Fitting a nanobody to a Shewanella GIY-YIG nuclease family protein

How does a binder grip a surface that mixes exposed backbone, aromatic rings and charges of both signs? That is the problem at this site on a GIY-YIG nuclease family protein from Shewanella, where a strand runs beside helices. The complexes described here are models, and all outcomes are predictions from them rather than measurements.

Target: MITLKVLNFMSQNNANTAWYLYIIRCANSHLYTGITTDIARRLAEHQASGPKAAKYLKGKGPLTLVYQEQLTDRSEAAKREIVIKKYSRSQKLSLIEQYKLSRHSTSTNALVE

Starting nanobody: QVQLQESGGGLVQSGGSLRLSCAASRNIFIFYILGWYRQAPGNQRELVASISSTGSTKYVDSVKGRFTISRDIAENTVYLQMNSLNPEDTAVYYCKGRSGIGGPPSDYWGKGTQVTVSS

Numbering is sequential along each chain, not by an antibody scheme. Initially, the binder's CDR1 and CDR2 loops lie mainly against the helices, while CDR3 meets the strand around target Gln70. Each trial makes swaps in the template, the best binder so far, and is compared with it.

Does Gly100Asp reduce predicted binding to the target? Yes, it reduces it greatly. In the template, this CDR3 glycine forms a backbone-to-backbone hydrogen bond with target Gln70. With aspartate, no reliable bound arrangement emerges. Such a close approach may leave little room for a side chain.

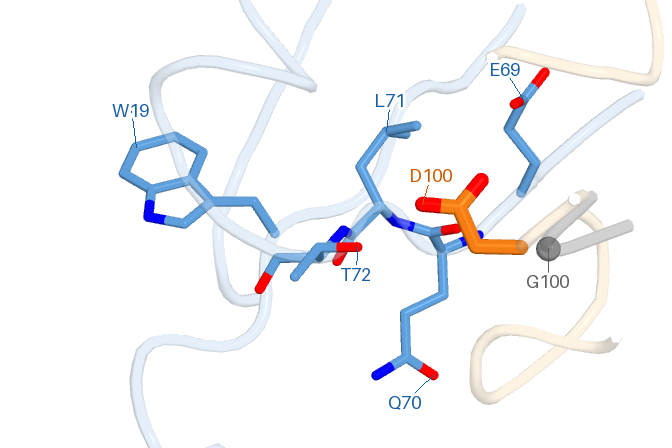
Gly100Asp is overlaid on the template's pose near target Gln70 and Leu71, with old side chains gray, new ones orange and target residues blue. Here and below, any dashes link polar atoms that lie close in one sampled model; the text counts only contacts that most of the models share.

Is the Gly100Leu variant predicted to improve on the template? No, it is a large step backward. Leucine is uncharged, yet the model again fails to place the binder convincingly once the glycine paired with target Gln70 is gone. Negative charge alone is therefore unlikely to be the trouble.

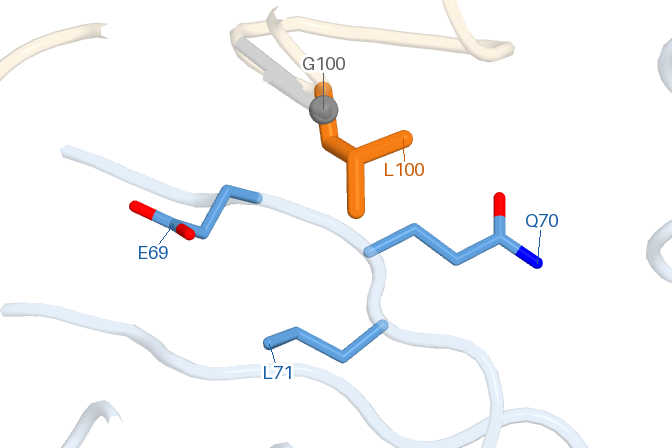
Gly100Leu appears with target Glu69, Gln70 and Leu71.

Does Gly100Arg do anything to modelled binding at all? Yes, it weakens it severely. Arginine might seem suited to nearby target Glu69, but the pairing with Gln70 gives way to an uncertain complex. Acidic, hydrophobic and basic replacements all fail, suggesting a need for glycine's small size or backbone freedom. Gly100 stays.

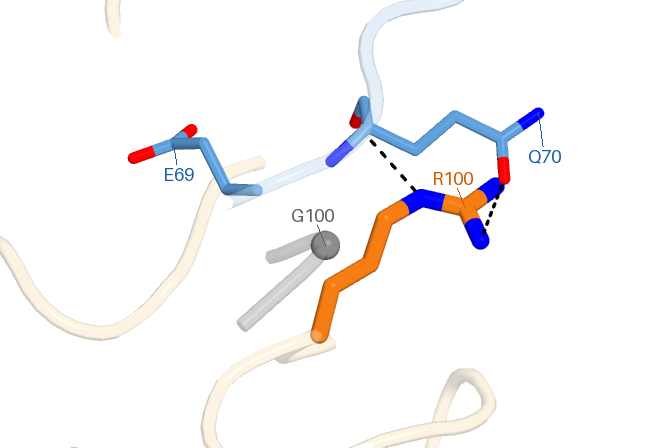
Gly100Arg is shown beside target Glu69 and Gln70.

What would you expect Ile101Tyr to do to the strength of binding? Probably weaken it a great deal. The CDR3 isoleucine nestles against target Tyr67, Gln98 and Tyr99, between strand and helix, whereas the tyrosine variant finds no dependable fit. A rigid ring with a polar tip may suit this space less than an aliphatic chain does, and the swap is dropped.

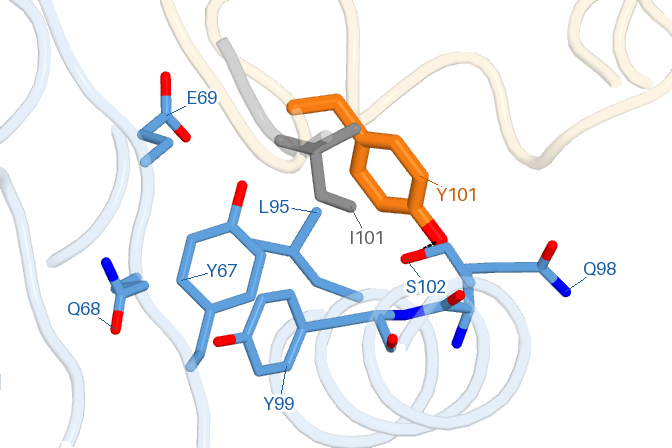
Ile101Tyr appears among target Tyr67, Leu95, Gln98 and Tyr99.

Where does the Ser52Arg variant stand relative to the template in predicted binding? Ahead of it. Serine at this CDR2 position has no lasting contact with the target, while the longer arginine reaches target Glu76 and forms a salt bridge. That gain appears to outweigh both the nearby positive charge of target Lys79 and the loss of contact between binder Ile30 and target Leu95. Arg52 joins the template.

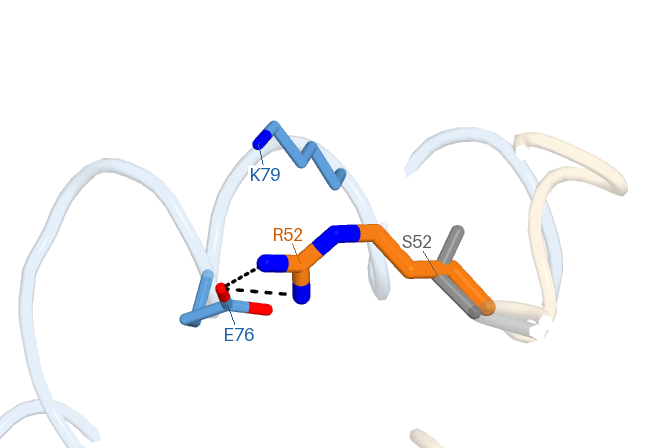
Ser52Arg is shown with target Glu76 and Lys79.

With Arg52 in place, does Gly100Asp reduce the binder's predicted affinity? Yes, sharply. The template's backbone bond to target Gln70 is again replaced by an unsettled model. A salt bridge in another loop apparently cannot compensate, so the glycine remains.

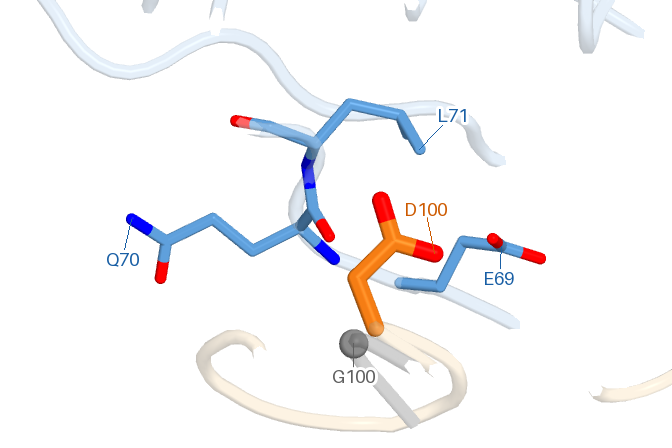
Gly100Asp is overlaid on the template's pose beside target Glu69, Gln70 and Leu71.

Do Arg26Thr, Tyr32Arg and Pro104Arg together reduce predicted binding? Yes, by a wide margin. In the template's CDR1, Arg26 rests on target Gln98, and Tyr32 lies against target Leu71 and Arg80 while hydrogen bonding to Thr72. Binder Pro104, in CDR3, only grazes target Gln70. The variant has no trustworthy placement and is discarded. Trading a ring for a positive charge beside target Arg80 could be costly, but that swap is not tested alone.

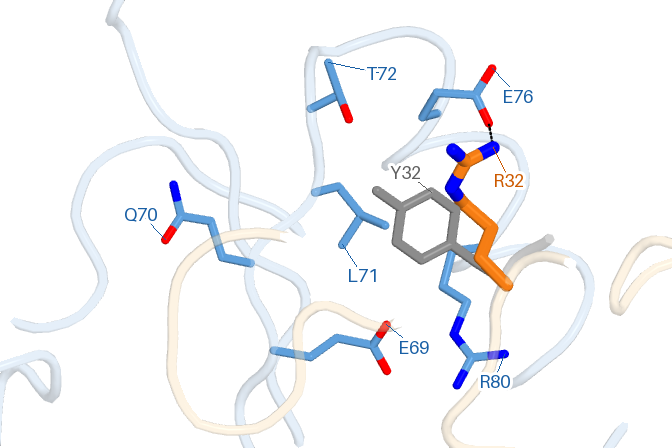
Tyr32Arg appears with target Leu71, Thr72, Glu76 and Arg80.

Is the Pro105Ile variant predicted to be an improvement on the template? Yes, an improvement. The CDR3 proline touches target Gln70 and Leu71; isoleucine keeps both and reaches Thr72. Binder Gly102 also gains a backbone-to-backbone hydrogen bond with target Gln68. Removing proline's ring constraint may let the loop lie better along the strand. Ile105 is carried forward.

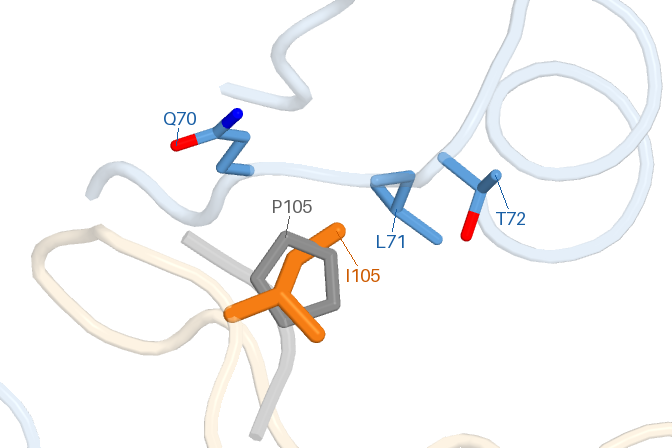
Pro105Ile is shown against target Gln70, Leu71 and Thr72.

Does Ile30Met do anything to computed binding? Not really, it is about neutral. Either hydrophobic side chain at this CDR1 position leans on target Gln98. Binder Ile101 picks up a contact with target Glu69, but with no evident benefit, and the template keeps Ile30.

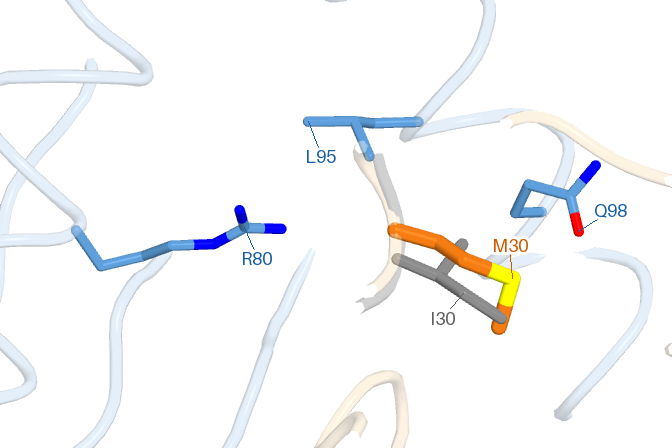
Ile30Met appears near target Arg80, Leu95 and Gln98.

What would you expect Gly100Gln, Ile101Lys and Ile105Pro to do to binding? Probably weaken it drastically. These CDR3 positions supply the backbone bond to target Gln70, the packing around Tyr67 and Tyr99, and the contacts from Gln70 to Thr72. With all three changed, the model cannot settle on a complex, and none is kept. Losing glycine is a likely contributor, though the effects cannot be separated.

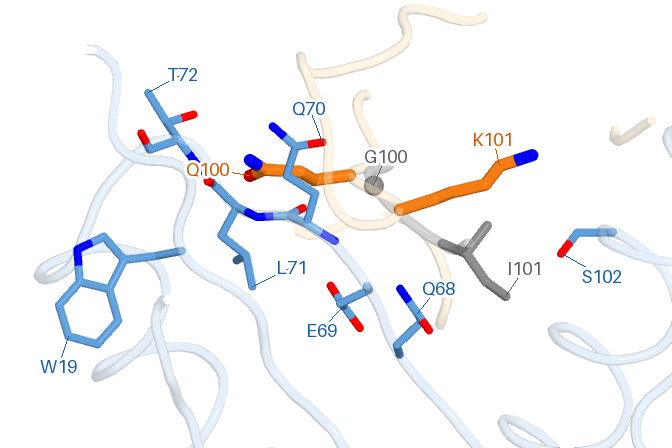
Gly100Gln and Ile101Lys are overlaid on the template's pose near target Gln68, Gln70 and Ser102.

Where does Gly102Phe stand against the template in modelled binding? Behind it. The new CDR3 ring touches target Ser102, but glycine's backbone bond to target Gln68 disappears, as does the packing of binder Arg26 against target Gln98. Added surface seems a poor trade for strand pairing, so Gly102 stays.

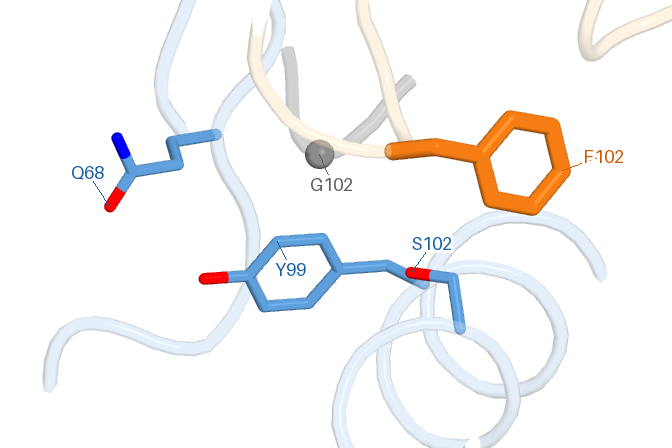
Gly102Phe is shown with target Gln68, Tyr99 and Ser102.

Do Phe29Leu, Ile101Leu and Pro104Arg reduce the binder's predicted affinity? No, they raise it. In CDR1, Leu29 keeps the backbone hydrogen bond to target Arg80 and the packing against Tyr87 and Gln91, while giving up Leu95. Binder Leu101 retains target Tyr67, Gln98 and Tyr99 and adds Ser102. Binder Arg104, like the proline, merely brushes target Gln70.

Hydrogen bonds also appear from binder Ser53 to target Arg80 and from the backbone of binder Ile105 to target Gln70. The reshaped hydrophobic side chains may let the loops seat more closely, but no single swap can claim the credit. All three enter the template.

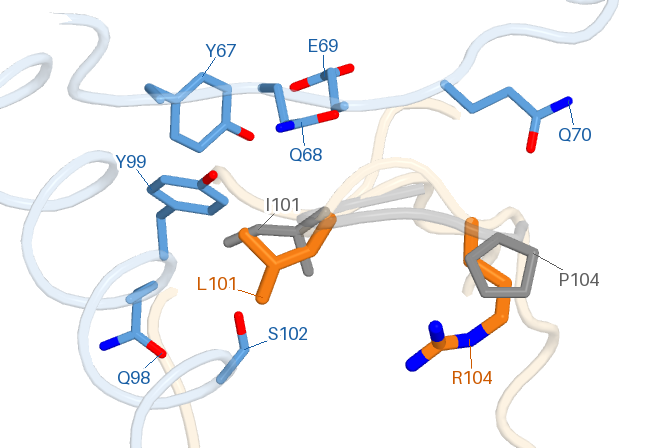
Ile101Leu and Pro104Arg appear with target Tyr67, Gln70, Gln98, Tyr99 and Ser102.

Do Phe31Arg, Tyr32Ser and Arg104Leu reduce modelled binding? Yes, heavily. Binder Phe31 and Arg104 make only glancing contact with target Arg80 and Gln70, respectively, whereas Tyr32 engages target Leu71, Thr72 and Arg80. The variant yields no credible complex and is set aside. Serine cannot span tyrosine's reach, which is one plausible cause; a new positive charge near target Arg80 is another.

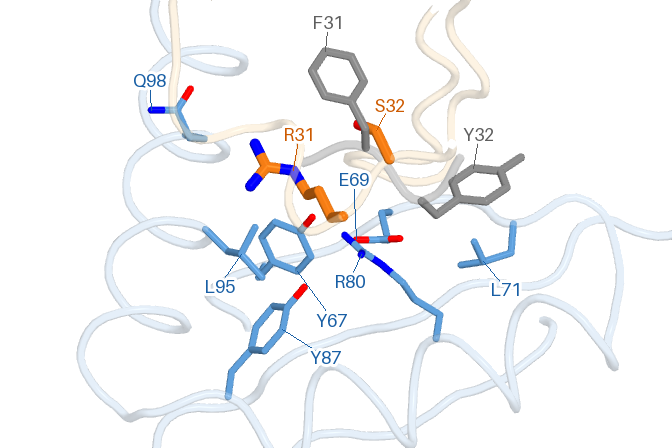
Phe31Arg and Tyr32Ser are overlaid on the template's pose near target Leu71, Arg80 and Tyr87.

Is the Ile105Pro variant predicted to improve on the template? No, it is a step backward. Proline still touches target Gln70 and Leu71 but loses Thr72 and the backbone hydrogen bond to Gln70. The bonds from binder Gly102 to target Gln68 and binder Ser53 to target Arg80 also vanish. Proline's rigid backbone, which lacks an amide hydrogen, probably suits this strand poorly. Ile105 stays.

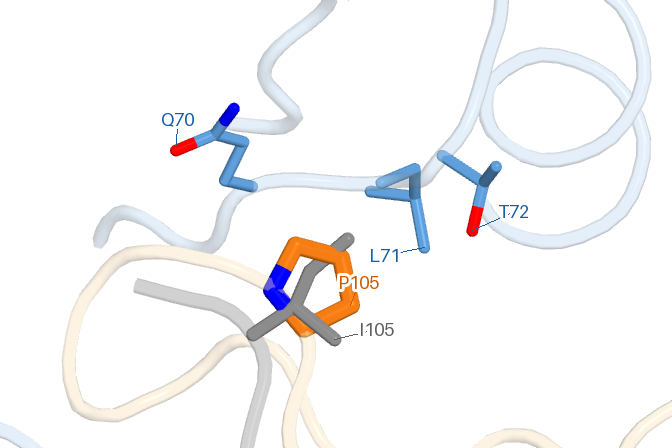
Ile105Pro is shown beside target Gln70, Leu71 and Thr72.

Does the binder swap Leu101Arg do anything to predicted binding? Yes, it weakens it. Arginine hydrogen bonds to the backbone of target Gln98 and still touches Ser102, but surrenders leucine's packing against Tyr67, Gln98 and Tyr99. Target Gln98 also loses its hydrogen bond with binder Arg26 and its contact with binder Asn27. One new polar bond apparently cannot replace a snug hydrophobic fit, so leucine remains.

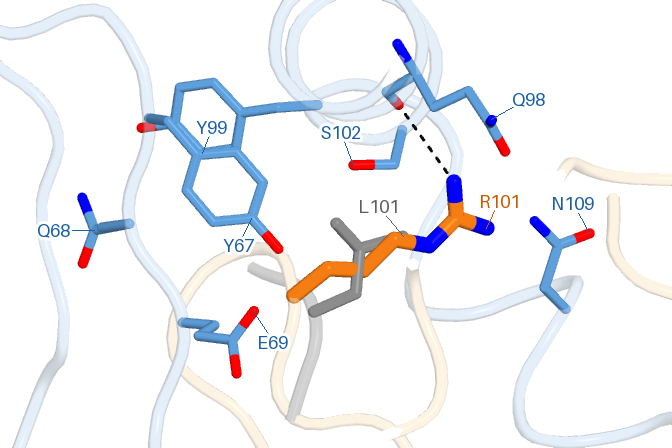
Leu101Arg appears among target Tyr67, Gln98, Tyr99 and Ser102.

What would you expect Gly100His, Arg104Tyr and Ile105Thr to do to binding strength? Probably weaken it greatly. In the template, Gly100 and Ile105 both hydrogen bond through their backbones to target Gln70, which binder Arg104 scarcely meets. The variant cannot be positioned with any assurance and is dropped. This fits the other replacements of Gly100, though the accompanying swaps may contribute.

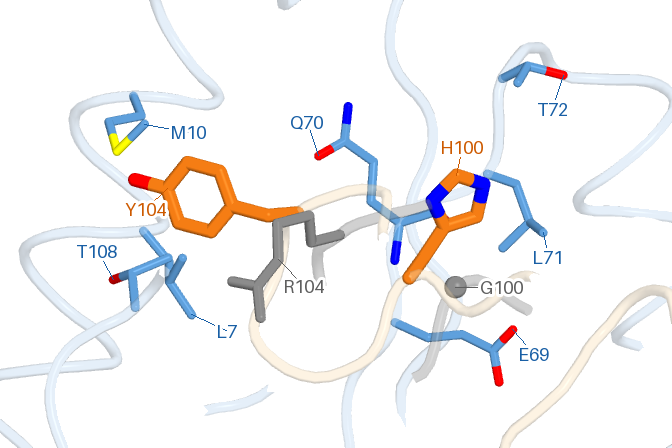
Gly100His and Arg104Tyr are shown with target Glu69, Gln70, Leu71 and Thr72.

Where does a variant with Leu29Lys, Phe31Ile and Gly102Tyr stand in predicted binding? Far behind the template. Binder Leu29 ordinarily sits against target Tyr87 and Gln91, Phe31 skims target Arg80, and Gly102 pairs with target Gln68. The variant's placement is too uncertain for contacts to explain the loss. Charge at a packing position and bulk beside the strand are both suspects, and the template is unchanged.

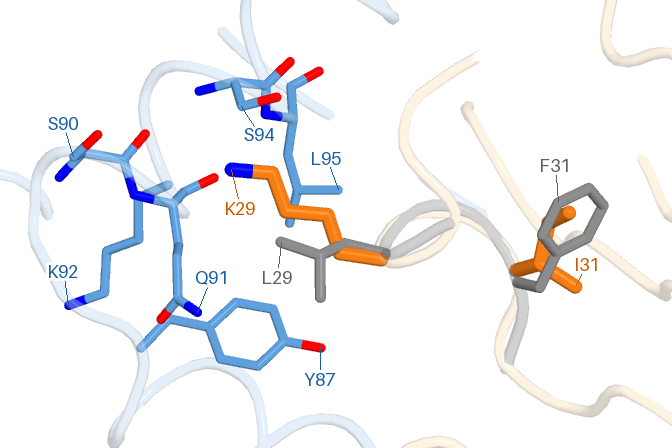
Leu29Lys and Phe31Ile are overlaid on the template's pose near target Tyr87, Gln91 and Leu95.

Do Arg26Glu, Leu29Tyr and Arg52Lys reduce the binder's computed affinity? Yes, they reduce it. Binder Glu26 touches target Gln98 without arginine's hydrogen bond. Binder Tyr29 keeps leucine's contacts, adding target Leu95 and a hydrogen bond to Gln91. Binder Lys52 preserves the salt bridge to target Glu76, still near Lys79. Elsewhere, binder Asn27 leaves target Gln98, and binder Tyr32 loses its bond to target Thr72. The scattered losses seem to outweigh the local gains, though no one swap can be blamed, and none is kept.

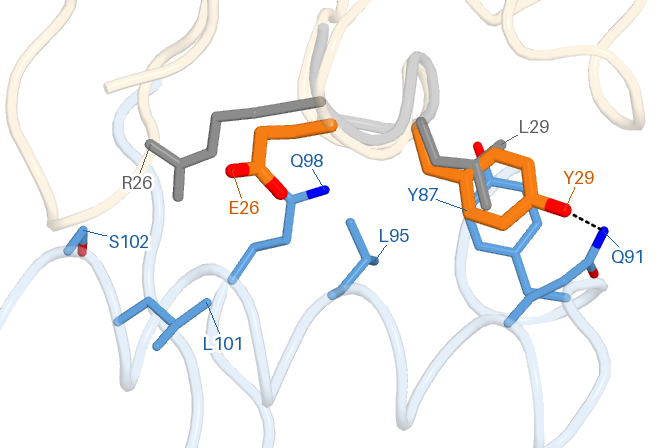
Leu29Tyr and Arg26Glu appear with target Tyr87, Gln91, Leu95 and Gln98.

The best design overall carries Phe29Leu, Ser52Arg, Ile101Leu, Pro104Arg and Pro105Ile, and is predicted to bind far better than the starting nanobody.

Its sequence: QVQLQESGGGLVQSGGSLRLSCAASRNILIFYILGWYRQAPGNQRELVASIRSTGSTKYVDSVKGRFTISRDIAENTVYLQMNSLNPEDTAVYYCKGRSGLGGRISDYWGKGTQVTVSS

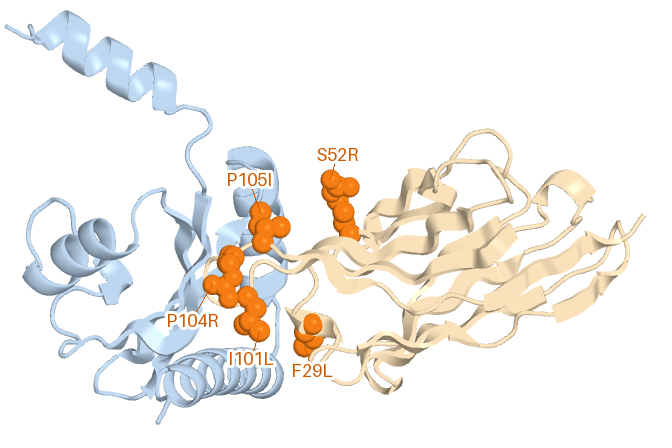
The whole final complex shows the target in pale blue and the binder in pale orange, with side chains that differ from the start as orange spheres.

What, then, does this target want from a binder? The predictions favor a CDR3 that lies close along the strand, with glycines at binder positions 100 and 102 pairing with the backbone of target Gln70 and Gln68. They favor an aliphatic side chain, leucine or isoleucine, at binder position 101 against target Tyr67, Gln98 and Tyr99, and isoleucine at binder position 105. In CDR2, they favor a long positive side chain at 52 that reaches target Glu76.

The evidence for CDR1 comes mostly from combined swaps and is less firm. The favored binder has leucine at 29 against target Tyr87 and Gln91, tyrosine at 32 between target Leu71 and Arg80, and Arg26 and Asn27 hydrogen bonding to target Gln98 and Ser94. Binder position 30 accepts isoleucine or methionine, while 104 makes little contact. In the binder, the predictions argue against replacing glycine at 100, and against tyrosine or arginine at 101, an aromatic ring at 102 and proline at 105.